The target is a DUF2442 domain-containing protein from Cyanobacteriota. The site consists of a helix-and-loop stretch rich in hydrophobic side chains, together with a neighbouring, largely acidic stretch of loop, strand and helix.

Target sequence: MKPERIVSAKAIDDNTLIVKFANLAIKKYNISKLLENPMFAMLSNPGFFRNFKIEPGGYALVWNEDIDISEYELWQNGVSCTDEEIEEYIESIHHSFGGEHDRARII

Starting antibody Fv: VH: EVQLLESGPELVRLGASVKVSCKASGYTSIYEASYWVKQSHGKSLEWIGYILTYIDKISYNQKFKGKATLTVDKSSSTAFMHLNSLTSEDSAVYYCARLIQREFNHSFQAYWGQGTSVTVSS VL: DIVMTQAAPSVPVTPGESVSISCRSSKSLVGFSSRNSLYWFLQRPGQSPQLLIYRVSTRASGVPDRFSGSGSGTAFTLRISKVEAEDVGVYYCMQSGSTPYTFGGGTKLDVK

In silico complex, binder last:
Amino acid sequence: MKPERIVSAKAIDDNTLIVKFANLAIKKYNISKLLENPMFAMLSNPGFFRNFKIEPGGYALVWNEDIDISEYELWQNGVSCTDEEIEEYIESIHHSFGGEHDRARII
Amino acid sequence: EVQLLESGPELVRLGASVKVSCKASGYTSIYEASYWVKQSHGKSLEWIGYILTYIDKISYNQKFKGKATLTVDKSSSTAFMHLNSLTSEDSAVYYCARLIQREFNHSFQAYWGQGTSVTVSS
Amino acid sequence: DIVMTQAAPSVPVTPGESVSISCRSSKSLVGFSSRNSLYWFLQRPGQSPQLLIYRVSTRASGVPDRFSGSGSGTAFTLRISKVEAEDVGVYYCMQSGSTPYTFGGGTKLDVK
Repeated sequence: MKPERIVSAKAIDDNTLIVKFANLAIKKYNISKLLENPMFAMLSNPGFFRNFKIEPGGYALVWNEDIDISEYELWQNGVSCTDEEIEEYIESIHHSFGGEHDRARII
Repeated sequence: EVQLLESGPELVRLGASVKVSCKASGYTSIYEASYWVKQSHGKSLEWIGYILTYIDKISYNQKFKGKATLTVDKSSSTAFMHLNSLTSEDSAVYYCARLIQREFNHSFQAYWGQGTSVTVSS
Repeated sequence: DIVMTQAAPSVPVTPGESVSISCRSSKSLVGFSSRNSLYWFLQRPGQSPQLLIYRVSTRASGVPDRFSGSGSGTAFTLRISKVEAEDVGVYYCMQSGSTPYTFGGGTKLDVK
């Protein structure tokens, strides 16, 4: 199985990520199973969970030096989104870029 | 300084029960796992189970289900392991351990108690 | 259950030499939870175990850099460069990728 690179991601609630891959697939990933591993205990804090970066090259979502989730895990164990979830995620990405864009244009 | 202090050695009869305590001091954290580990004489370590306080989950090695019961008292920072229906195969040193993640972006730390020797006699 | 195998029950070493201790798992530890699931512990004579390495290769706080871990999949190695007399004891690997968590049989470092 060849995992696809991560292009974008967002936390959609306190324990769920929605992730877009380079092949344009969009999947959601629930962290509840990961929390059963104490190495991921900090992800039980919603503020910490939302505060991640995409590793250069799209190989992982990274919270700190010890806590990351690989593209393989997100691809392999991610599940399909509803059409509504996909539309909302795509809209949120456009609003994020559009928000910066709009602020710059207004200013 | 972080310390895990286990209750002292136990000499118990076949078929009896024992409760081992593990009191923690020297830290505060809401992101911890409390582990229990058995070491029979001259043998490797066996994981008994854990309590994950951040999600209130208890998990056991199937080998120890029905034998061991794990609890915590958060107010006293004390973990407990109850062993029932003791046999000679339960004679061992029992360790408590805690994996602790300190406030944001700190590395993980692991602390172990000094061990509790349980000897089951006939 | 995942069986962790340390093929060498003991390894003799002279202070100042380097040594490697091997650990193999019966199933691949690849995958996200498995990626964070390999530990090394040292149990010195008469003492409790202590954490040396977690996440395959990350040294625990206070552990000297002469200790290093490596490996992936089913094969893992603890390397100790410039062994010191205080390094005597039994080294255990442990996996936490799948419950029950399981330890290797241990490898005694026999410092001459």

Residues are numbered sequentially along each chain, not by an antibody scheme. All structures and binding changes here were computed, and none was checked by measurement.

In the starting model, the heavy chain covered the target from Leu35 to Phe48, while the light chain gathered around target Met39, Asp66 and Asp68 and reached Phe40 and Glu73. Each mutant was made from the running best and compared with it.

Heavy-chain Y54G with light-chain S96R had a strongly negative predicted effect. Heavy-chain Tyr54, in CDR-H2, had hydrogen-bonded to the backbone of target Leu35 and rested against Leu35 and Ala41, whereas light-chain Ser96, in CDR-L3, only grazed target Asn37. The mutant could not be placed reliably on the target. Losing the ring, adding a bulky charge, or both could have been responsible.

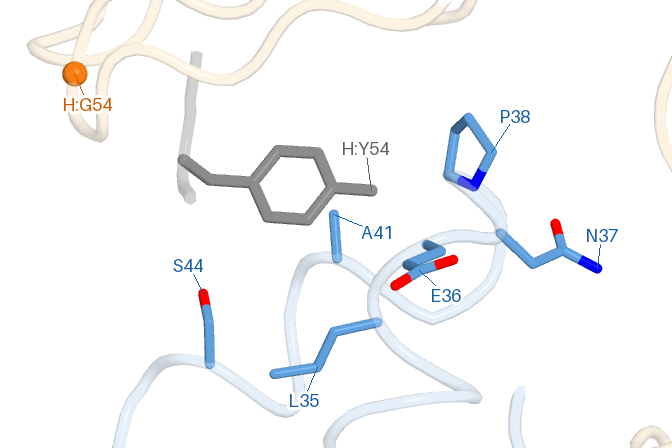
Heavy-chain Y54G laid onto the earlier pose near target Leu35, Pro38 and Ala41, with the old side chain gray, the new one orange and target residues blue. The close-ups each come from a single predicted structure, whose polar contacts are dashed; a bond that most other predictions lack is treated as absent in the text.

Heavy-chain H106G, in CDR-H3, was expected to give a stronger binder and became the running best. His106 had brushed target Asp66, and glycine made no lasting contact. Nearby, heavy-chain Leu99 gained packing against target Met39 and heavy-chain Asn105 a hydrogen bond to target Asn64, although the bond from heavy-chain Tyr31 to target Asn45 was lost. Glycine's backbone freedom may have let the loop settle more favorably.

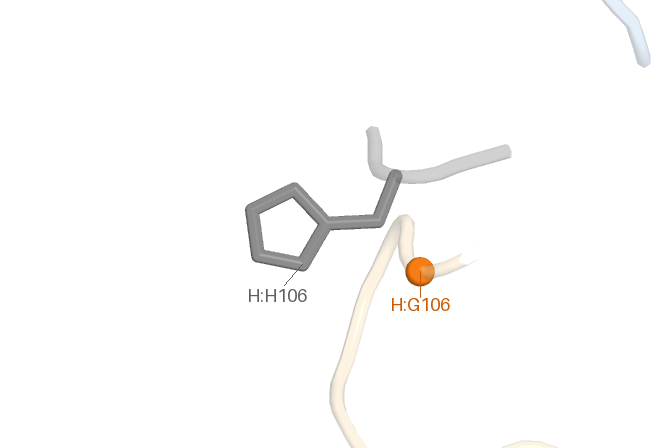
Heavy-chain H106G, with no target residue near enough to be drawn.

For heavy-chain Q101Y, also in CDR-H3, the predicted effect was negative. Tyrosine kept glutamine's contact with target Met42, reached Ile67 and hydrogen-bonded to Asn64. However, heavy-chain Phe104 came away from target Met42 and Phe48, so the larger ring may have gained its contacts at its neighbours' expense.

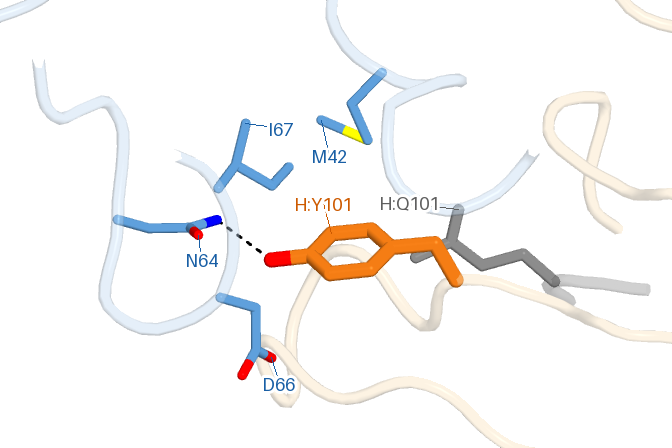
Heavy-chain Q101Y with target Met42, Asn64, Asp66 and Ile67.

The heavy-chain K57L/F108L mutant was expected to be a much weaker binder. In CDR-H2, Leu57 still lay against target Glu36 but could not form lysine's salt bridge. In CDR-H3, Phe108 had covered target Pro38 and Met39; leucine kept Met39 and made a backbone hydrogen bond to Asp66. The whole pose also shifted. The missing charge and the missing ring were both plausible causes, and neither was tested alone.

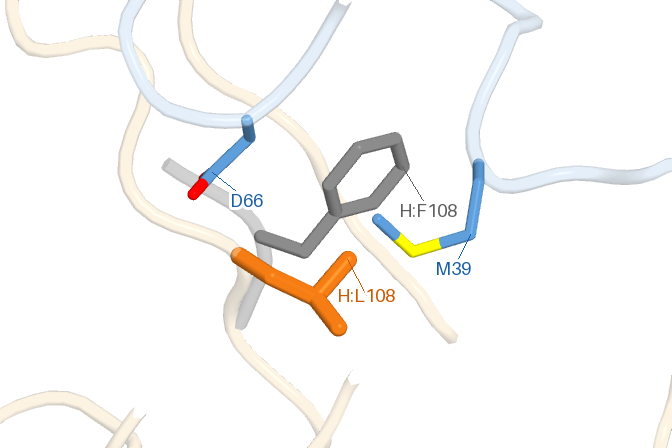
Heavy-chain F108L with target Met39 and Asp66, the old binder laid onto the new pose.

Light-chain S96F had a negative predicted effect. Where serine had scarcely met target Asn37, phenylalanine bonded to it through the backbone and pressed against Pro38 and Met39. Meanwhile, light-chain Asn36 lost its backbone bond to target Asn37, and heavy-chain Leu99 left target Met39. This position may have little room for bulk, which would also fit the earlier mutant containing S96R.

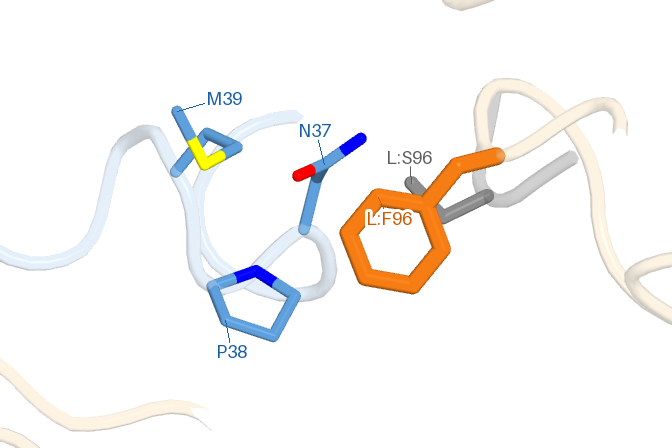
Light-chain S96F with target Asn37, Pro38 and Met39.

With heavy-chain F104M, in CDR-H3, a weaker binder was expected. Methionine touched target Met42 and Phe48 just as phenylalanine had, but the contacts of heavy-chain Leu99 with target Met39 and heavy-chain Asn105 with target Asn64 disappeared. A flexible side chain perhaps supported the loop less well than a rigid ring.

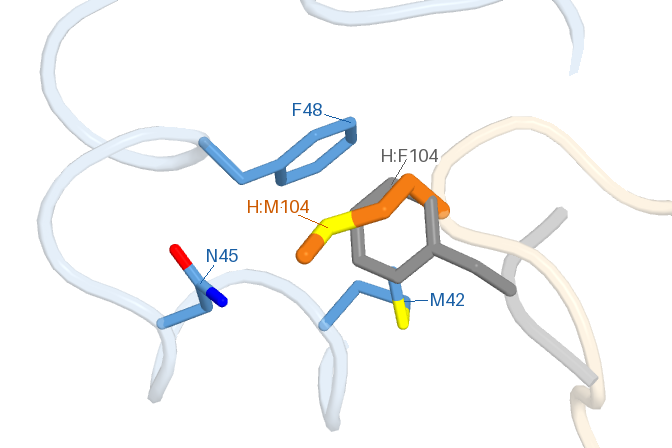
Heavy-chain F104M with target Met42, Asn45 and Phe48.

The predicted effect of heavy-chain Y35E, in CDR-H1, was negative. Both side chains only skimmed target Pro38, so direct contacts did not explain it. This position usually lies near the junction of the two antibody chains, where replacing a ring with a charge could unsettle the surrounding loops.

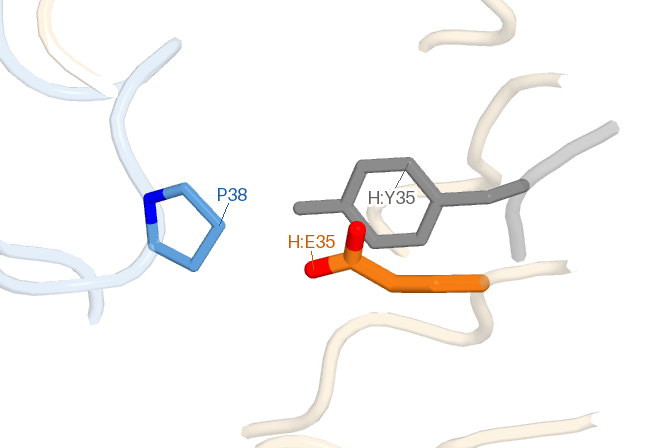
Heavy-chain Y35E beside target Pro38.

Heavy-chain Y54E was expected to make a far weaker binder. In the running best, tyrosine bonded to the backbone of target Leu35 and lay over Pro38 and Ala41; with glutamate, no dependable binding arrangement emerged. This mutation isolated the position, and it suggested that a carboxylate is a poor substitute for a hydrogen-bonding aromatic on this nonpolar patch.

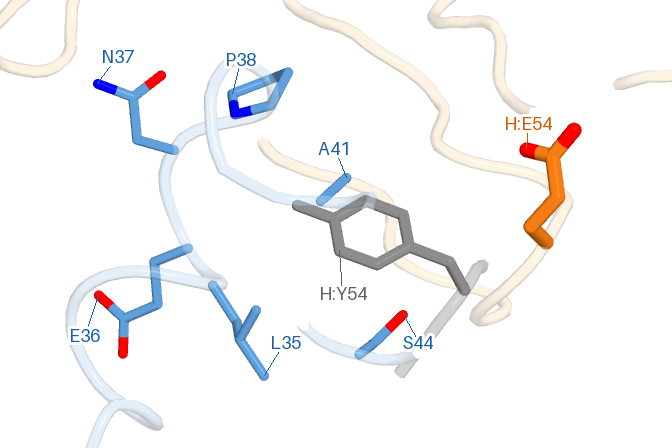
Heavy-chain Y54E with target Leu35, Glu36, Pro38 and Ala41.

Light-chain G31I, in CDR-L1, was predicted to be roughly neutral and was not kept. Glycine had been at the fringe of target Tyr72 and Glu73, and isoleucine made fuller contact with Tyr72. Extra packing at this edge apparently counted for little.

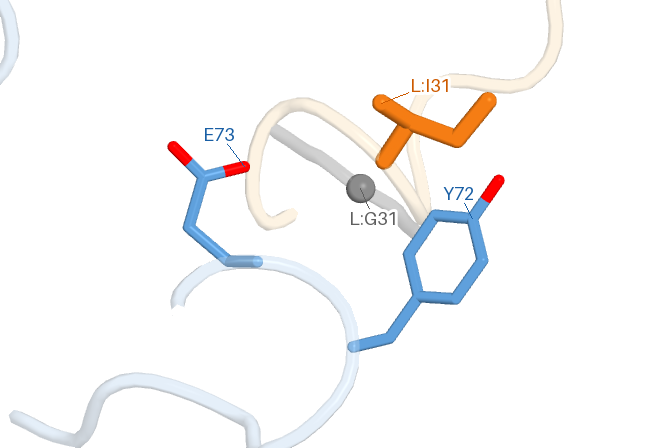
Light-chain G31I with target Tyr72 and Glu73.

In the same loop, light-chain S37L had a positive predicted effect and joined heavy-chain H106G in the running best. Serine had lightly touched target Asn37, and leucine extended that light touch to Met39 and Phe40. Heavy-chain Tyr31 regained its bond to target Asn45 and heavy-chain Tyr50 its packing against target Pro38, while some CDR-H3 contacts were lost. A nonpolar side chain probably suited these surroundings, though with such faint contact the benefit may have been indirect.

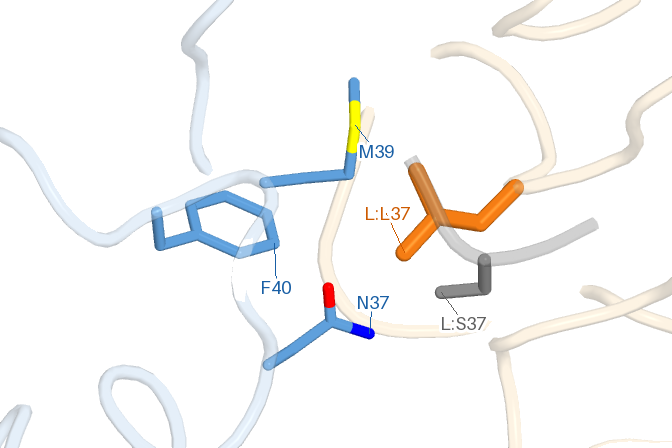
Light-chain S37L with target Asn37, Met39 and Phe40.

Heavy-chain Y31F/Y54H was expected to be a weaker binder. Tyr31, in CDR-H1, had lain against target Ala41, Met42 and Asn45 and hydrogen-bonded to Asn45. Phenylalanine, which lacks the hydroxyl, lost that bond and sat against Pro38 and Ala41. His54 held none of tyrosine's contacts with target Leu35 and Ala41. Keeping both residues aromatic was therefore not enough, though the cost could not be divided between them.

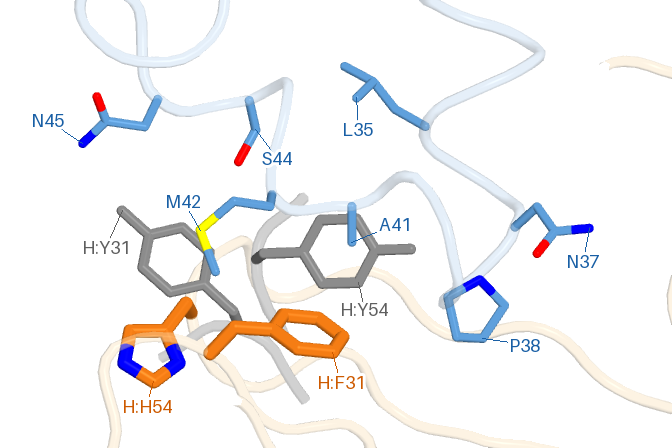
Heavy-chain Y31F/Y54H with target Leu35, Pro38, Ala41, Met42 and Asn45.

For heavy-chain I30K with light-chain F32L, the predicted effect was positive, and both were carried forward. Neither residue at heavy-chain position 30, in CDR-H1, made persistent contact with the target. In CDR-L1, Leu32 kept phenylalanine's packing against target Leu34, Phe40 and Glu73 and its backbone pairing with Ser70, and added a further bond from its backbone to Ser70. Heavy-chain Phe104 lost its packing, so that contact was evidently dispensable here. Leucine may have let the loop sit closer, or lysine may have complemented the acidic target, but no mutant separated the two.

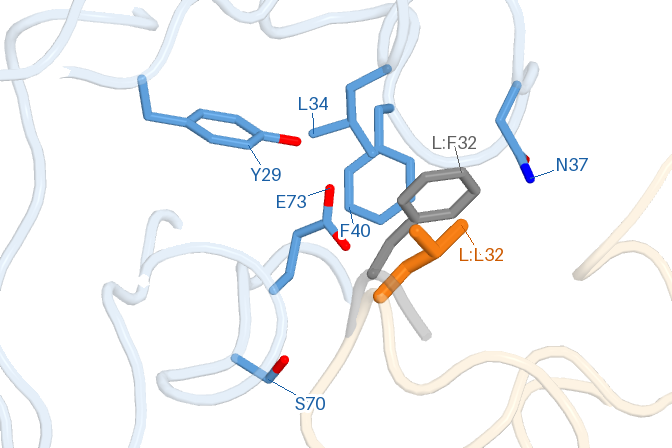
Light-chain F32L with target Leu34, Phe40, Ser70 and Glu73.

Heavy-chain Y54E/N105R had a large negative predicted effect. Glu54 lost tyrosine's hold on target Leu35 and Ala41, and nearby heavy-chain Leu52 came off target Glu36 and Pro38. In CDR-H3, Asn105 had only grazed target Asn64, and arginine found no stable partner. Given its earlier result alone, Y54E could have accounted for the drop, and N105R did not rescue it.

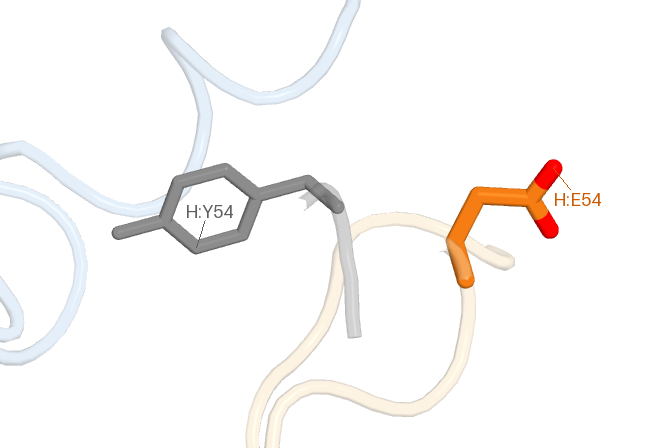
Heavy-chain Y54E, the old binder laid onto the new pose, with no target residue near enough to be drawn.

Light-chain S34T, in CDR-L1, left predicted binding about the same and was not adopted. Threonine preserved serine's backbone and side-chain hydrogen bonds to target Asp68 and added some packing there. Light-chain Ser33 lost its own bond to that aspartate, so the changes may have cancelled out.

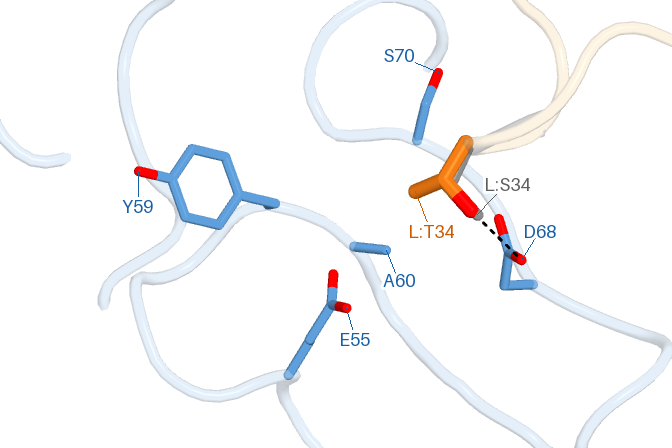
Light-chain S34T with target Tyr59, Asp68 and Ser70.

Light-chain L37K was expected to yield a weaker binder. Leucine by then rested against target Met39, whereas lysine lay along Asp66 and formed a salt bridge with Asp68. Heavy-chain Lys57, Gln101 and Phe108 also lost packing. An exposed salt bridge often barely repays the cost of shedding water, and this one apparently did not make up for the lost hydrophobic contact.

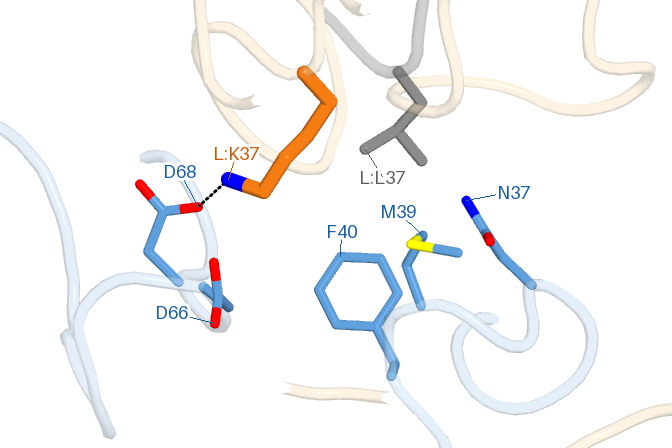
Light-chain L37K with target Met39, Phe40, Asp66 and Asp68.

The predicted effect of light-chain S33G, in CDR-L1, was negative. Serine's hydrogen bond to target Asp68 vanished, leaving glycine in faint contact with Leu34 and Glu73. Light-chain Gly31 and Leu32 also lost their backbone bonds to target Ser70, and a regained salt bridge from light-chain Arg35 to target Asp68 did not compensate. Glycine probably loosened a segment whose backbone needed to stay aligned with the target.

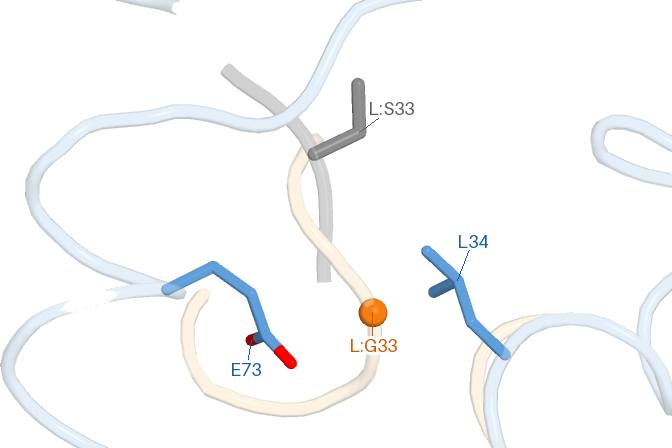
Light-chain S33G with target Leu34 and Glu73, the old binder laid onto the new pose.

The best design overall carried heavy-chain I30K/H106G and light-chain F32L/S37L. It was expected to be a much stronger binder than the starting Fv, and its interface was modelled with confidence.

Final sequence: VH: EVQLLESGPELVRLGASVKVSCKASGYTSKYEASYWVKQSHGKSLEWIGYILTYIDKISYNQKFKGKATLTVDKSSSTAFMHLNSLTSEDSAVYYCARLIQREFNGSFQAYWGQGTSVTVSS VL: DIVMTQAAPSVPVTPGESVSISCRSSKSLVGLSSRNLLYWFLQRPGQSPQLLIYRVSTRASGVPDRFSGSGSGTAFTLRISKVEAEDVGVYYCMQSGSTPYTFGGGTKLDVK

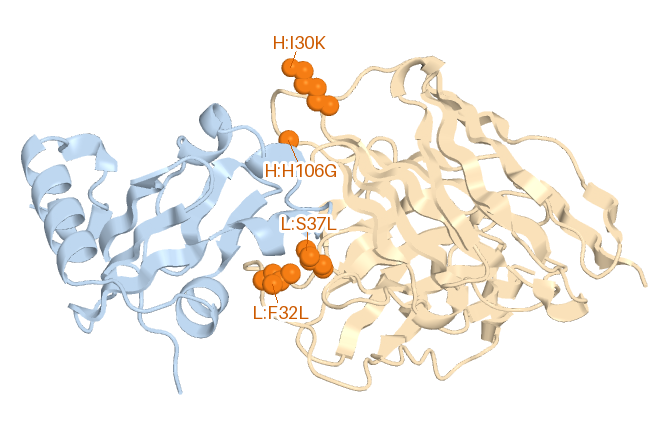
The whole final complex, with the target pale blue, the binder pale orange and the side chains that differ from the start shown as orange spheres.

Against the target's stretch from Leu35 to Asn45, the predictions favored side chains that both pack and hydrogen-bond. The clearest case was heavy-chain Tyr54 at target Leu35 and Ala41. Heavy-chain Tyr31 at target Asn45, Lys57 at target Glu36 and Phe108 at target Met39 also looked worth keeping, though each was changed only in a pair. Heavy-chain Tyr50 and Leu52 covered target Pro38, and light-chain Tyr39, Tyr54 and Arg55 surrounded target Met39, but none of these was varied.

On the light chain, the predictions favored leucine at position 37 beside target Met39, a hydrophobic residue such as leucine at 32 against target Leu34 and Phe40, and small hydroxyl side chains at 33 and 34 for target Asp68, with the loop backbone paired to target Ser70. Glycine was favored at heavy-chain 106, where there was little contact to lose, but not at light-chain 33. The predictions also argued against glutamate at heavy-chain 35 or 54, methionine at heavy-chain 104, large rings at heavy-chain 101 or light-chain 96, and trading the hydrophobic contact at light-chain 37 for a salt bridge.